Side-chain replacements in a nanobody against a MerR family regulator

The target was a MerR family transcriptional regulator from Gammaproteobacteria.

Target sequence: MKIKQHERVTGILLDEESELSLSELCRACGVPAERIIALVEEGVIEPRHRQPQWRFSGICVRRVRRAYTLERDLGINLAGAALAIELLEEIERLQAHLARVEQRRKR

Starting nanobody, numbered sequentially rather than by an antibody scheme: EVQLVESGGGLVQPGRSLTLSCAASGSTLGGYIAGWYRQAPGKQRELVAAILYAITNYADSVKGRFTISRDNAKNSIYLQMNSLRPEDTALYYCARNKGLDSGEYYWGQGTQVTVSS

A model of the two together, with the target as the first chain:
Amino acid sequence: MKIKQHERVTGILLDEESELSLSELCRACGVPAERIIALVEEGVIEPRHRQPQWRFSGICVRRVRRAYTLERDLGINLAGAALAIELLEEIERLQAHLARVEQRRKR
Amino acid sequence: EVQLVESGGGLVQPGRSLTLSCAASGSTLGGYIAGWYRQAPGKQRELVAAILYAITNYADSVKGRFTISRDNAKNSIYLQMNSLRPEDTALYYCARNKGLDSGEYYWGQGTQVTVSS
């Protein structure tokens, strides 16, 4: 993204290029470390490297927040939330593609 | 800005029914989690019922007695409350989330439900 729409959580830029420690991710999402570990185990989020200290892309904040909202408010179990997040992201990709196709058509 | 206005609260006898209504303005309820929360004196606010598309969720204490519904044409949600009990007495709030990736909600002012003989 050349001109970034900047979302700030605890002063950290939330994009693909940013990195968060486990503690930073917990604070940004308002969840305990046990919750993040469960999300990694279910494949909702993935640390960039299996190093002594996990590092996460800033986009993981969005996934963690969506999973939390779906579970808390709608009672969707974690596996269902994981599927829902994948489908929402695919919808977003398709919508962005459609917008590019529509722009080309107007030329 | 989203505004949420509840109505339909009142005083009723145990075992009777009420329907709460919540009308939204400023933005649609469709595509967002919308729901009802309640707070009794001295207790924390708790989820009663929520809806997103065809998905509904209910607190265990109200399952089988309460039904949430949504009318997109009227930009409104409803809570049908049957078989009311004294422990259902509370201030009932309408709420809509600001987005699935946000922990924040828009809140109404609340409507009082009192279940008493």

All structures and outcomes described here were predicted by a structural model and, though plausible, have not been verified by measurement.

1. The first design carried N57Y in CDR2. Predicted affinity worsened relative to the template, meaning the best design so far, here the starting nanobody. Asn57 had hydrogen-bonded to the backbone of the target's Asp73 and rested against Asp73 and Leu74. With tyrosine, the binder could not be placed reliably, suggesting that a ring was too bulky for this site. Asn57 was retained.

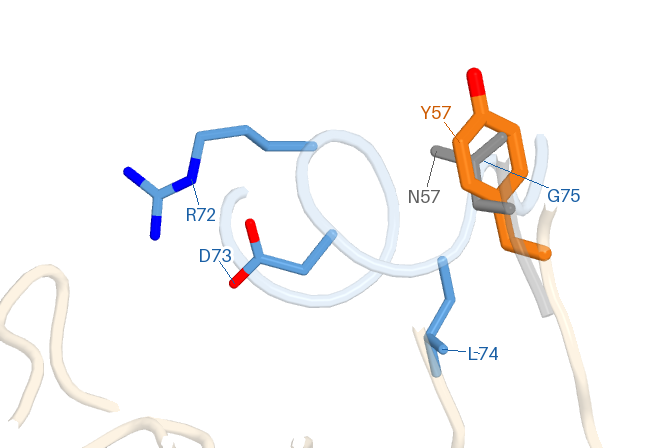
N57Y beside target Arg72, Asp73, Leu74 and Gly75, with the old side chain gray, the new one orange and target residues blue. Dashes in these pictures mark polar contacts in a single prediction; the discussion ignores those that don't recur across predictions.

2. The I33V variant, altered in CDR1, was predicted to bind about as well as the template. Ile33 lay against the target's Asp73 and Leu74, whereas valine, one carbon smaller, kept only Leu74. The extra reach of isoleucine apparently mattered little. The template was unchanged.

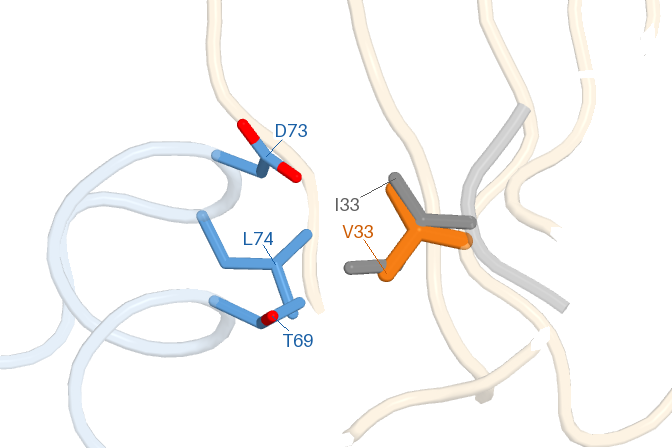
I33V with target Thr69, Asp73 and Leu74.

3. I55L, when placed in the template's CDR2, left predicted binding where it was. The side chain moved from the target's helical Leu74 to Ile76 in the adjoining loop. One hydrophobic contact seemed to substitute for another, and the replacement was not adopted.

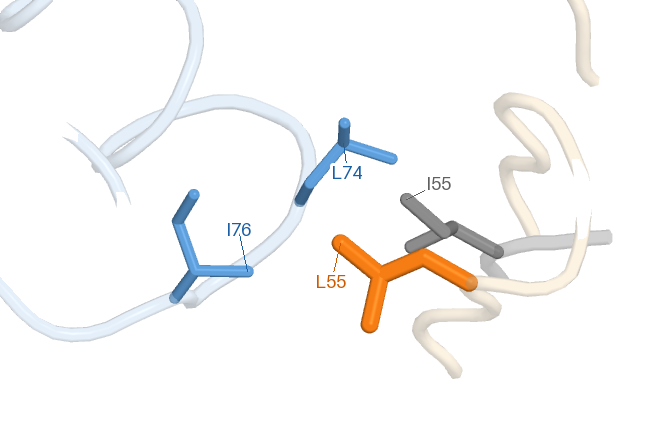
I55L with target Leu74 and Ile76.

4. The next design combined I33R+N57F, in CDR1 and CDR2. Predicted affinity fell sharply. Both original residues had touched the target's Asp73 and Leu74, and no dependable arrangement of the complex emerged once they were replaced. The larger side chains may have crowded this patch, although their effects could not be separated. Both were discarded.

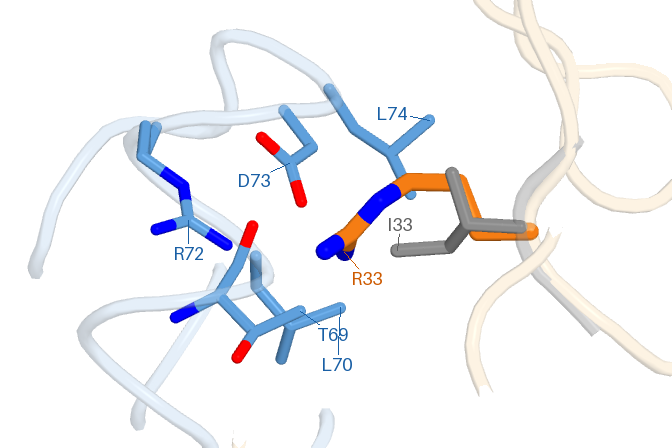
I33R, with the variant laid onto the earlier design's pose, near target Thr69, Leu70, Arg72, Asp73 and Leu74.

5. The G103Y variant, altered in CDR3, was predicted to bind better. Glycine had only grazed the target's Arg72. Tyrosine settled against the target's His6, Cys29, Arg65 and Tyr68, hydrogen-bonded to the backbone of Cys29, and bonded through its own backbone to Glu7. A broad ring tipped with a hydroxyl probably suited this surface because it could both cover it and engage a polar group. This design became the template.

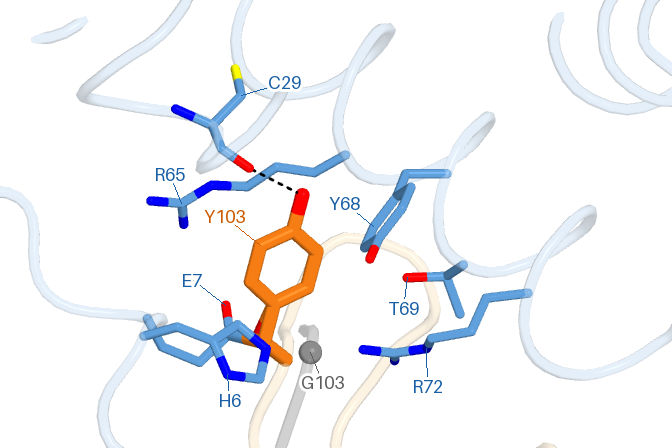
G103Y with target His6, Glu7, Cys29, Arg65, Tyr68, Thr69 and Arg72.

6. Y103D, when placed in the new template, shifted predicted binding unfavorably. Aspartate gave up the tyrosine's packing and hydrogen bonds and merely brushed the target's Arg72. Despite the nearby arginines, a short acidic side chain seemed a poor substitute for the ring. Tyr103 stayed.

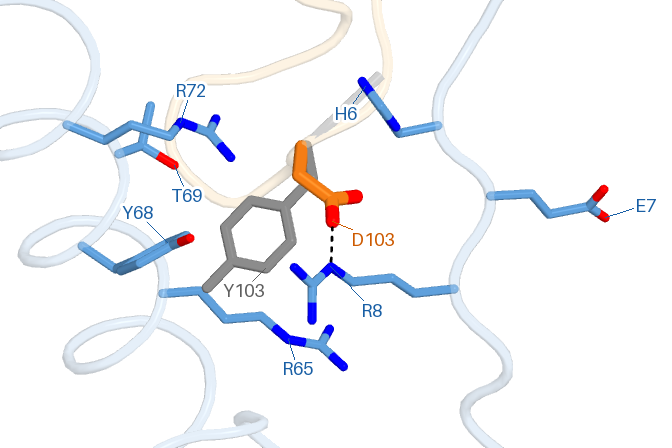
Y103D with target His6, Glu7, Arg8, Arg65, Tyr68, Thr69 and Arg72.

7. D101Q+Y103H was introduced into CDR3. Predicted affinity worsened greatly. Gln101 still touched the target's Arg62 but lacked the aspartate's salt bridge to it and its contact with Arg66. Of the tyrosine's partners on the target, His103 retained only Tyr68, and the binder's Asn57 also stopped packing against target Asp73. Losses at either replaced position could have contributed, and the pair was rejected.

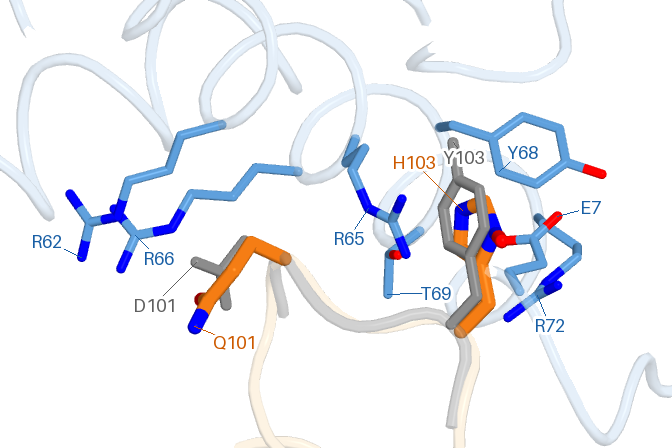
D101Q+Y103H with target Glu7, Arg62, Arg65, Arg66, Tyr68, Thr69 and Arg72.

8. The I33P variant was expected to bind about as well as the template. Proline made only glancing contact with the target's Thr69, Asp73 and Leu74. Elsewhere, the binder's Ile55 gained target Ile76, while its Leu100, Asp101 and Tyr103 lost target Leu88, Arg66 and His6, respectively. These changes did not readily explain the level outcome, though position 33 again tolerated a smaller residue. Ile33 was kept.

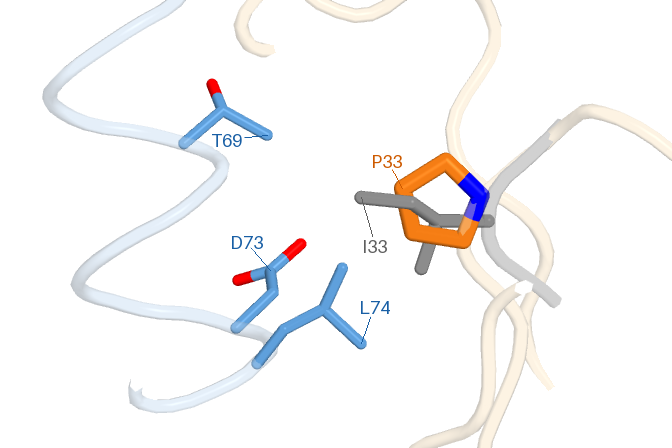
I33P with target Thr69, Asp73 and Leu74.

9. Placing Y105N in CDR3 left modelled binding essentially unchanged. Tyr105 had hydrogen-bonded to the target's Asp73, whereas the shorter asparagine found no lasting partner. The binder's Tyr103 also lost touch with target His6. The hydrogen bond appeared dispensable, perhaps because water could take its place. The template stood.

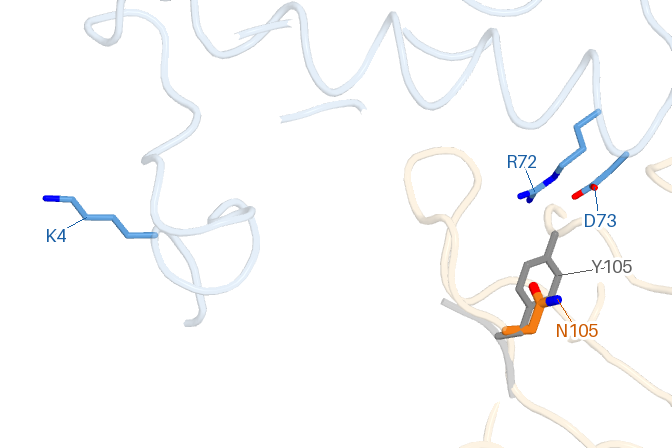
Y105N with target Lys4, Arg72 and Asp73.

10. L52M was made in CDR2. Predicted affinity improved. Methionine, like leucine, lay against the target's Leu74, and the contact changes occurred in CDR3. The backbone of the binder's Asp101 gained a hydrogen bond to target Arg65, while its Leu100, Asp101 and Tyr103 lost packing against target Leu88, Arg66 and His6, respectively. The flexible, unbranched methionine may have let the binder settle differently while preserving its hydrophobic contact. Met52 joined Tyr103 in the template.

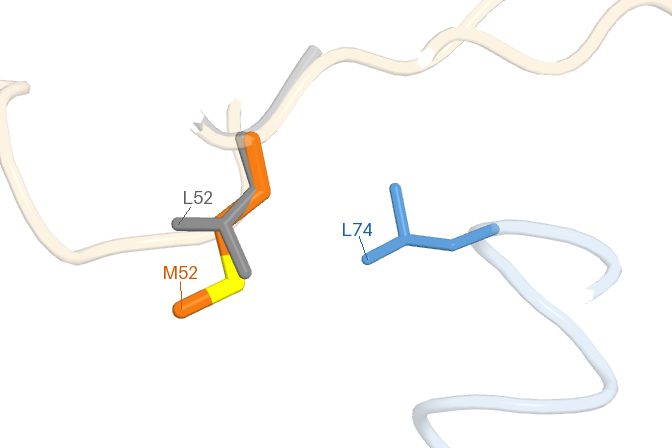
L52M with target Leu74.

11. The Y103D variant of this template was predicted to bind worse. Packing against the target's Cys29, Arg65 and Tyr68 and the hydrogen bond to the Cys29 backbone gave way to a faint contact with Arg72. The binder's Asp101 also lost its backbone bond to target Arg65, and its framework residue Leu47 parted from target Asp73. The ring thus appeared important with or without Met52, and it was retained.

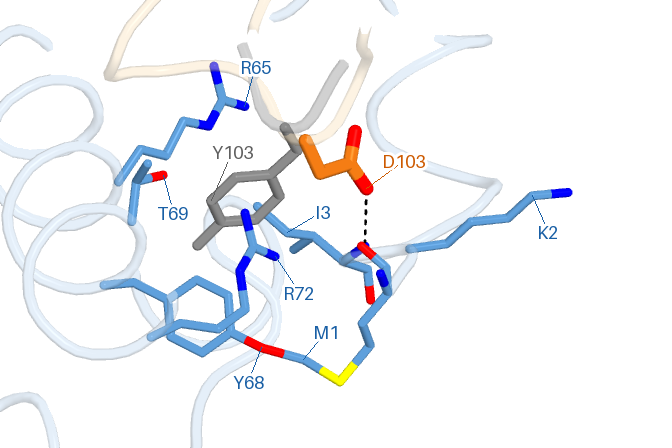
Y103D with target Met1, Lys2, Ile3, Arg65, Tyr68, Thr69 and Arg72.

12. G30R, when placed in CDR1, made no appreciable difference to predicted binding. Neither glycine nor arginine contacted the target consistently, so the added bulk and charge presumably lay outside the interface. The replacement was not carried forward.

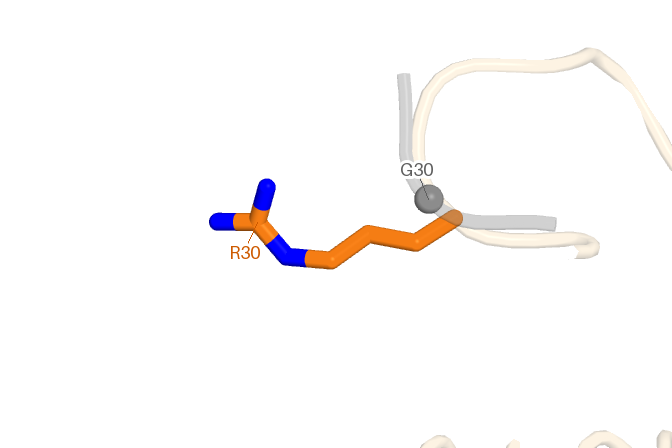
G30R, with no target residue close enough to be drawn.

13. Another design carried N57S. Predicted affinity was maintained. Serine stayed against the target's Leu74 but lost both the packing and the hydrogen bond with Asp73. Set beside N57Y, this suggested that compact size mattered more here than the bond itself. The template kept Asn57.

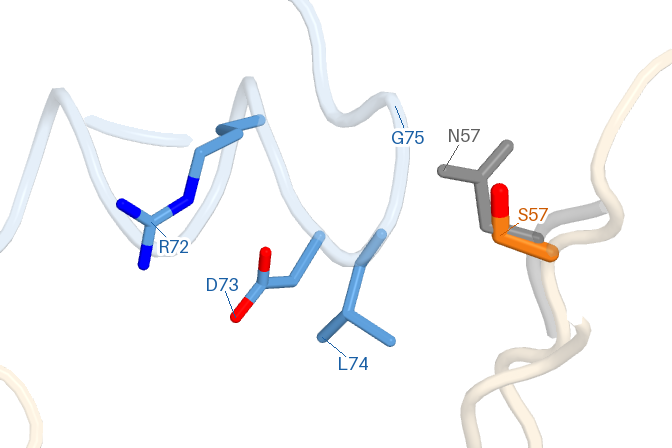
N57S with target Arg72, Asp73, Leu74 and Gly75.

14. The I55M variant was computed to bind about as well as the template. Like leucine before it, methionine exchanged the target's Leu74 for Ile76, and the binder's Leu47 lost contact with target Asp73. Position 55 seemed to accept hydrophobic side chains of different shapes, with either partner sufficing. Ile55 remained.

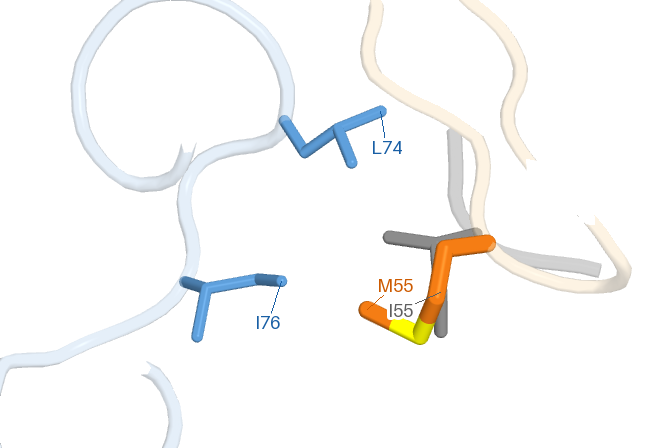
I55M with target Leu74 and Ile76.

15. G99D+D101Q was introduced into CDR3. Predicted affinity rose. Position 99 had no persistent target contact before or after. Gln101 gave up the salt bridge to the target's Arg62 but still lay against it, kept the backbone bond to Arg65 and added a hydrogen bond to Arg66. The binder's Leu47 lost contact with target Asp73. The longer, neutral amide may have suited this arginine cluster, while Asp99 preserved the loop's net charge, but neither replacement was tested alone. Both entered the template.

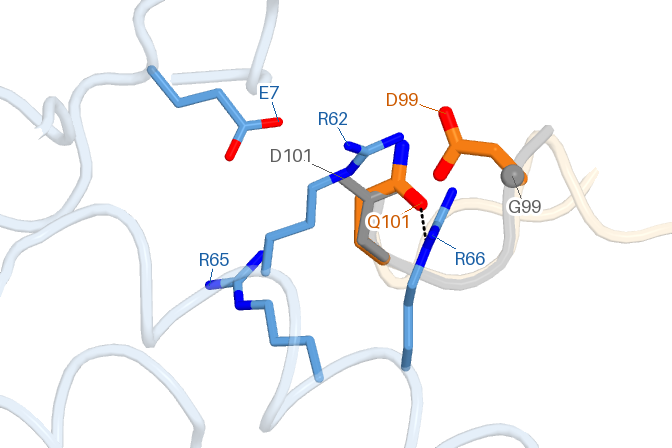
G99D+D101Q with target Glu7, Arg62, Arg65 and Arg66.

16. L100V+S102G, when placed in the template's CDR3, weakened predicted binding severely. Leu100 had lain against the target's Arg66 and Leu70, with its backbone hydrogen-bonded to Thr69. Valine touched Arg62 and Arg66 instead and lacked that bond. Position 102 only skimmed target Arg65 in either form. The binder's Gln101 lost its bonds to target Arg65 and Arg66, and new packing of its Ile33 against target Thr69, and of its Leu47 and Ala50 against target Asp73, did not compensate. The shorter valine, the more flexible glycine or both may have disturbed the loop. Neither was kept.

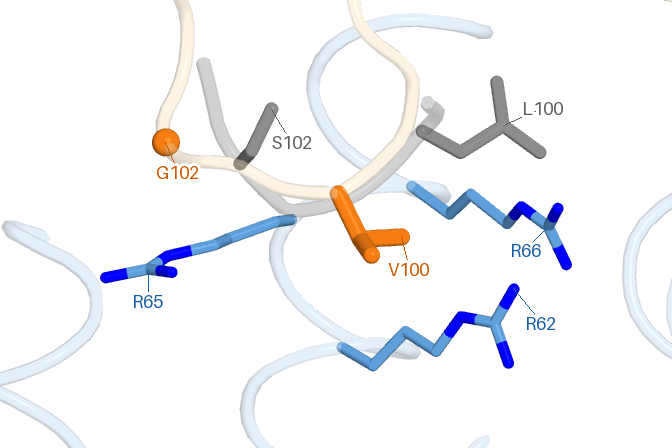
L100V+S102G, with the old binder laid onto the new pose, near target Arg62, Arg65 and Arg66.

17. The Y105T variant was predicted to bind about as well as the template. Threonine lost the hydrogen bond to the target's Asp73 and made no stable contact of its own, and the binder shifted on the target. As with asparagine, removing the bond seemed to cost little. Tyr105 was left in place.

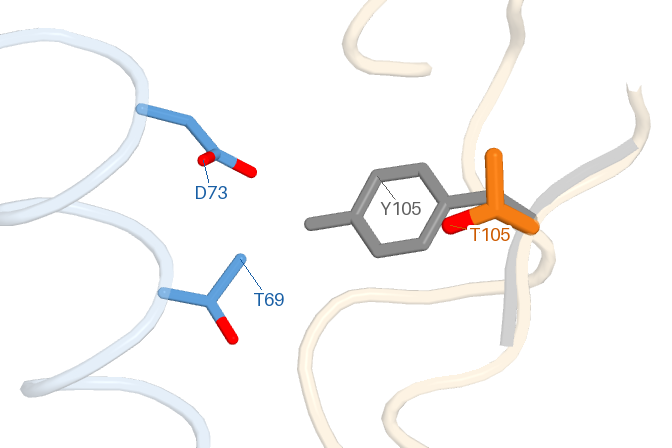
Y105T with target Thr69 and Asp73.

18. I33F, when placed in the template, made predicted binding far worse. Isoleucine had fitted against the target's Asp73 and Leu74, but with phenylalanine the complex could not be modelled with confidence. Because valine and proline were tolerated, and the design containing Arg33 also fared badly, limited space was the likely explanation. The replacement was discarded.

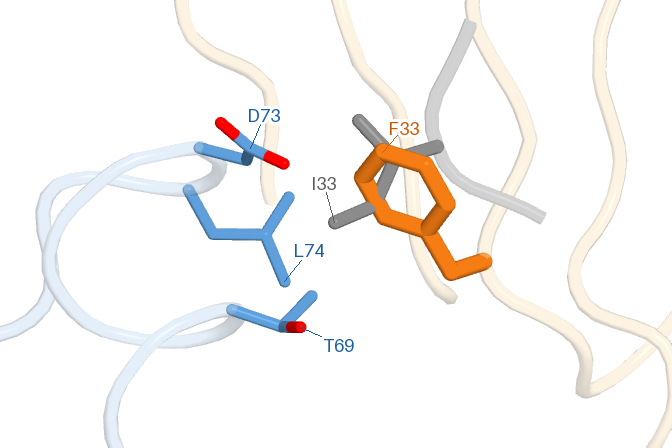
I33F with target Thr69, Asp73 and Leu74.

19. Y103G restored the starting residue at this CDR3 position. Predicted affinity worsened. Glycine retained none of the tyrosine's contacts with the target's Cys29, Arg65 and Tyr68. The binder's Leu100 gained packing against target Thr69, but its Gln101 lost the backbone bond to target Arg65. The other adopted replacements had evidently not made the ring redundant, and the template kept Tyr103.

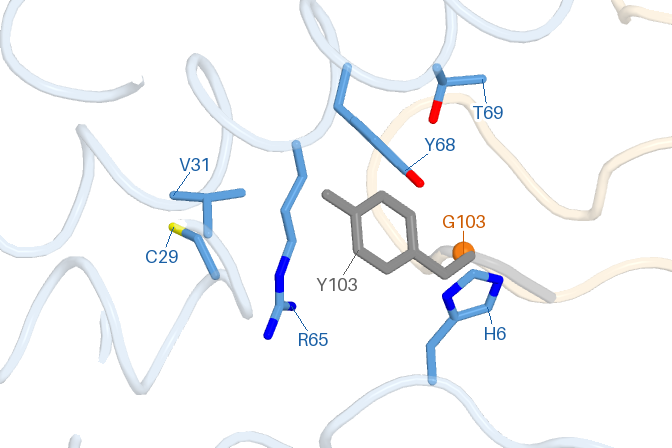
Y103G with target His6, Cys29, Val31, Arg65, Tyr68 and Thr69.

The best design overall was design 15, which carried L52M+G99D+D101Q+G103Y. It was predicted to bind far better than the starting nanobody, and its interface was modelled with confidence.

Final sequence: EVQLVESGGGLVQPGRSLTLSCAASGSTLGGYIAGWYRQAPGKQRELVAAIMYAITNYADSVKGRFTISRDNAKNSIYLQMNSLRPEDTALYYCARNKDLQSYEYYWGQGTQVTVSS

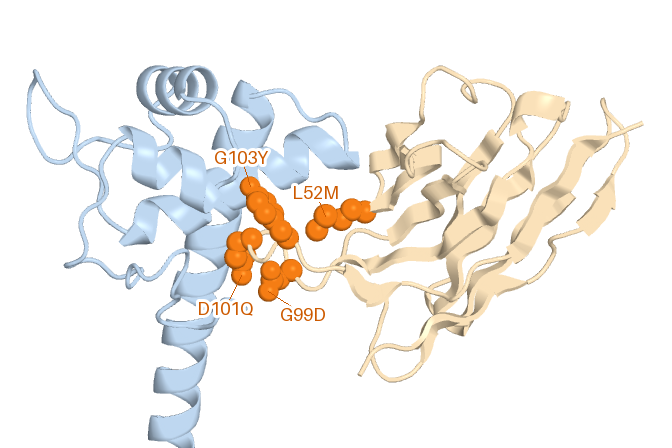
The whole final complex, with the target pale blue, the binder pale orange and side chains that differ from the start as orange spheres.

Taken together, the predictions favored a CDR3 that combined packing with hydrogen bonds along the target's arginine-rich helical surface. The clearest preference was for tyrosine at binder position 103, covering the target's Cys29, Arg65 and Tyr68. Glycine and aspartate were poorer there, as was a double replacement containing histidine. Gln101, facing the target's Arg62, Arg65 and Arg66, was favored together with Asp99 and with Tyr103 in place. Leu100, against the target's Arg66 and Leu70, and Ser102 were best left alone, although they were changed only as a pair. The binder's Glu104 formed a salt bridge with target Lys2 in the final model, but its importance was not tested.

Around the target's Asp73 and Leu74, the predictions favored side chains of modest bulk on the binder: a small or medium aliphatic residue at 33, methionine over leucine at 52, a hydrophobic residue at 55 and a compact polar one at 57. Positions 30 and 105 were indifferent to the replacements tried. The changes to avoid, by these predictions, were aromatic rings at 33 or 57, removal of Tyr103 and disruption of the backbone hydrogen bonds made by residues 100 and 101.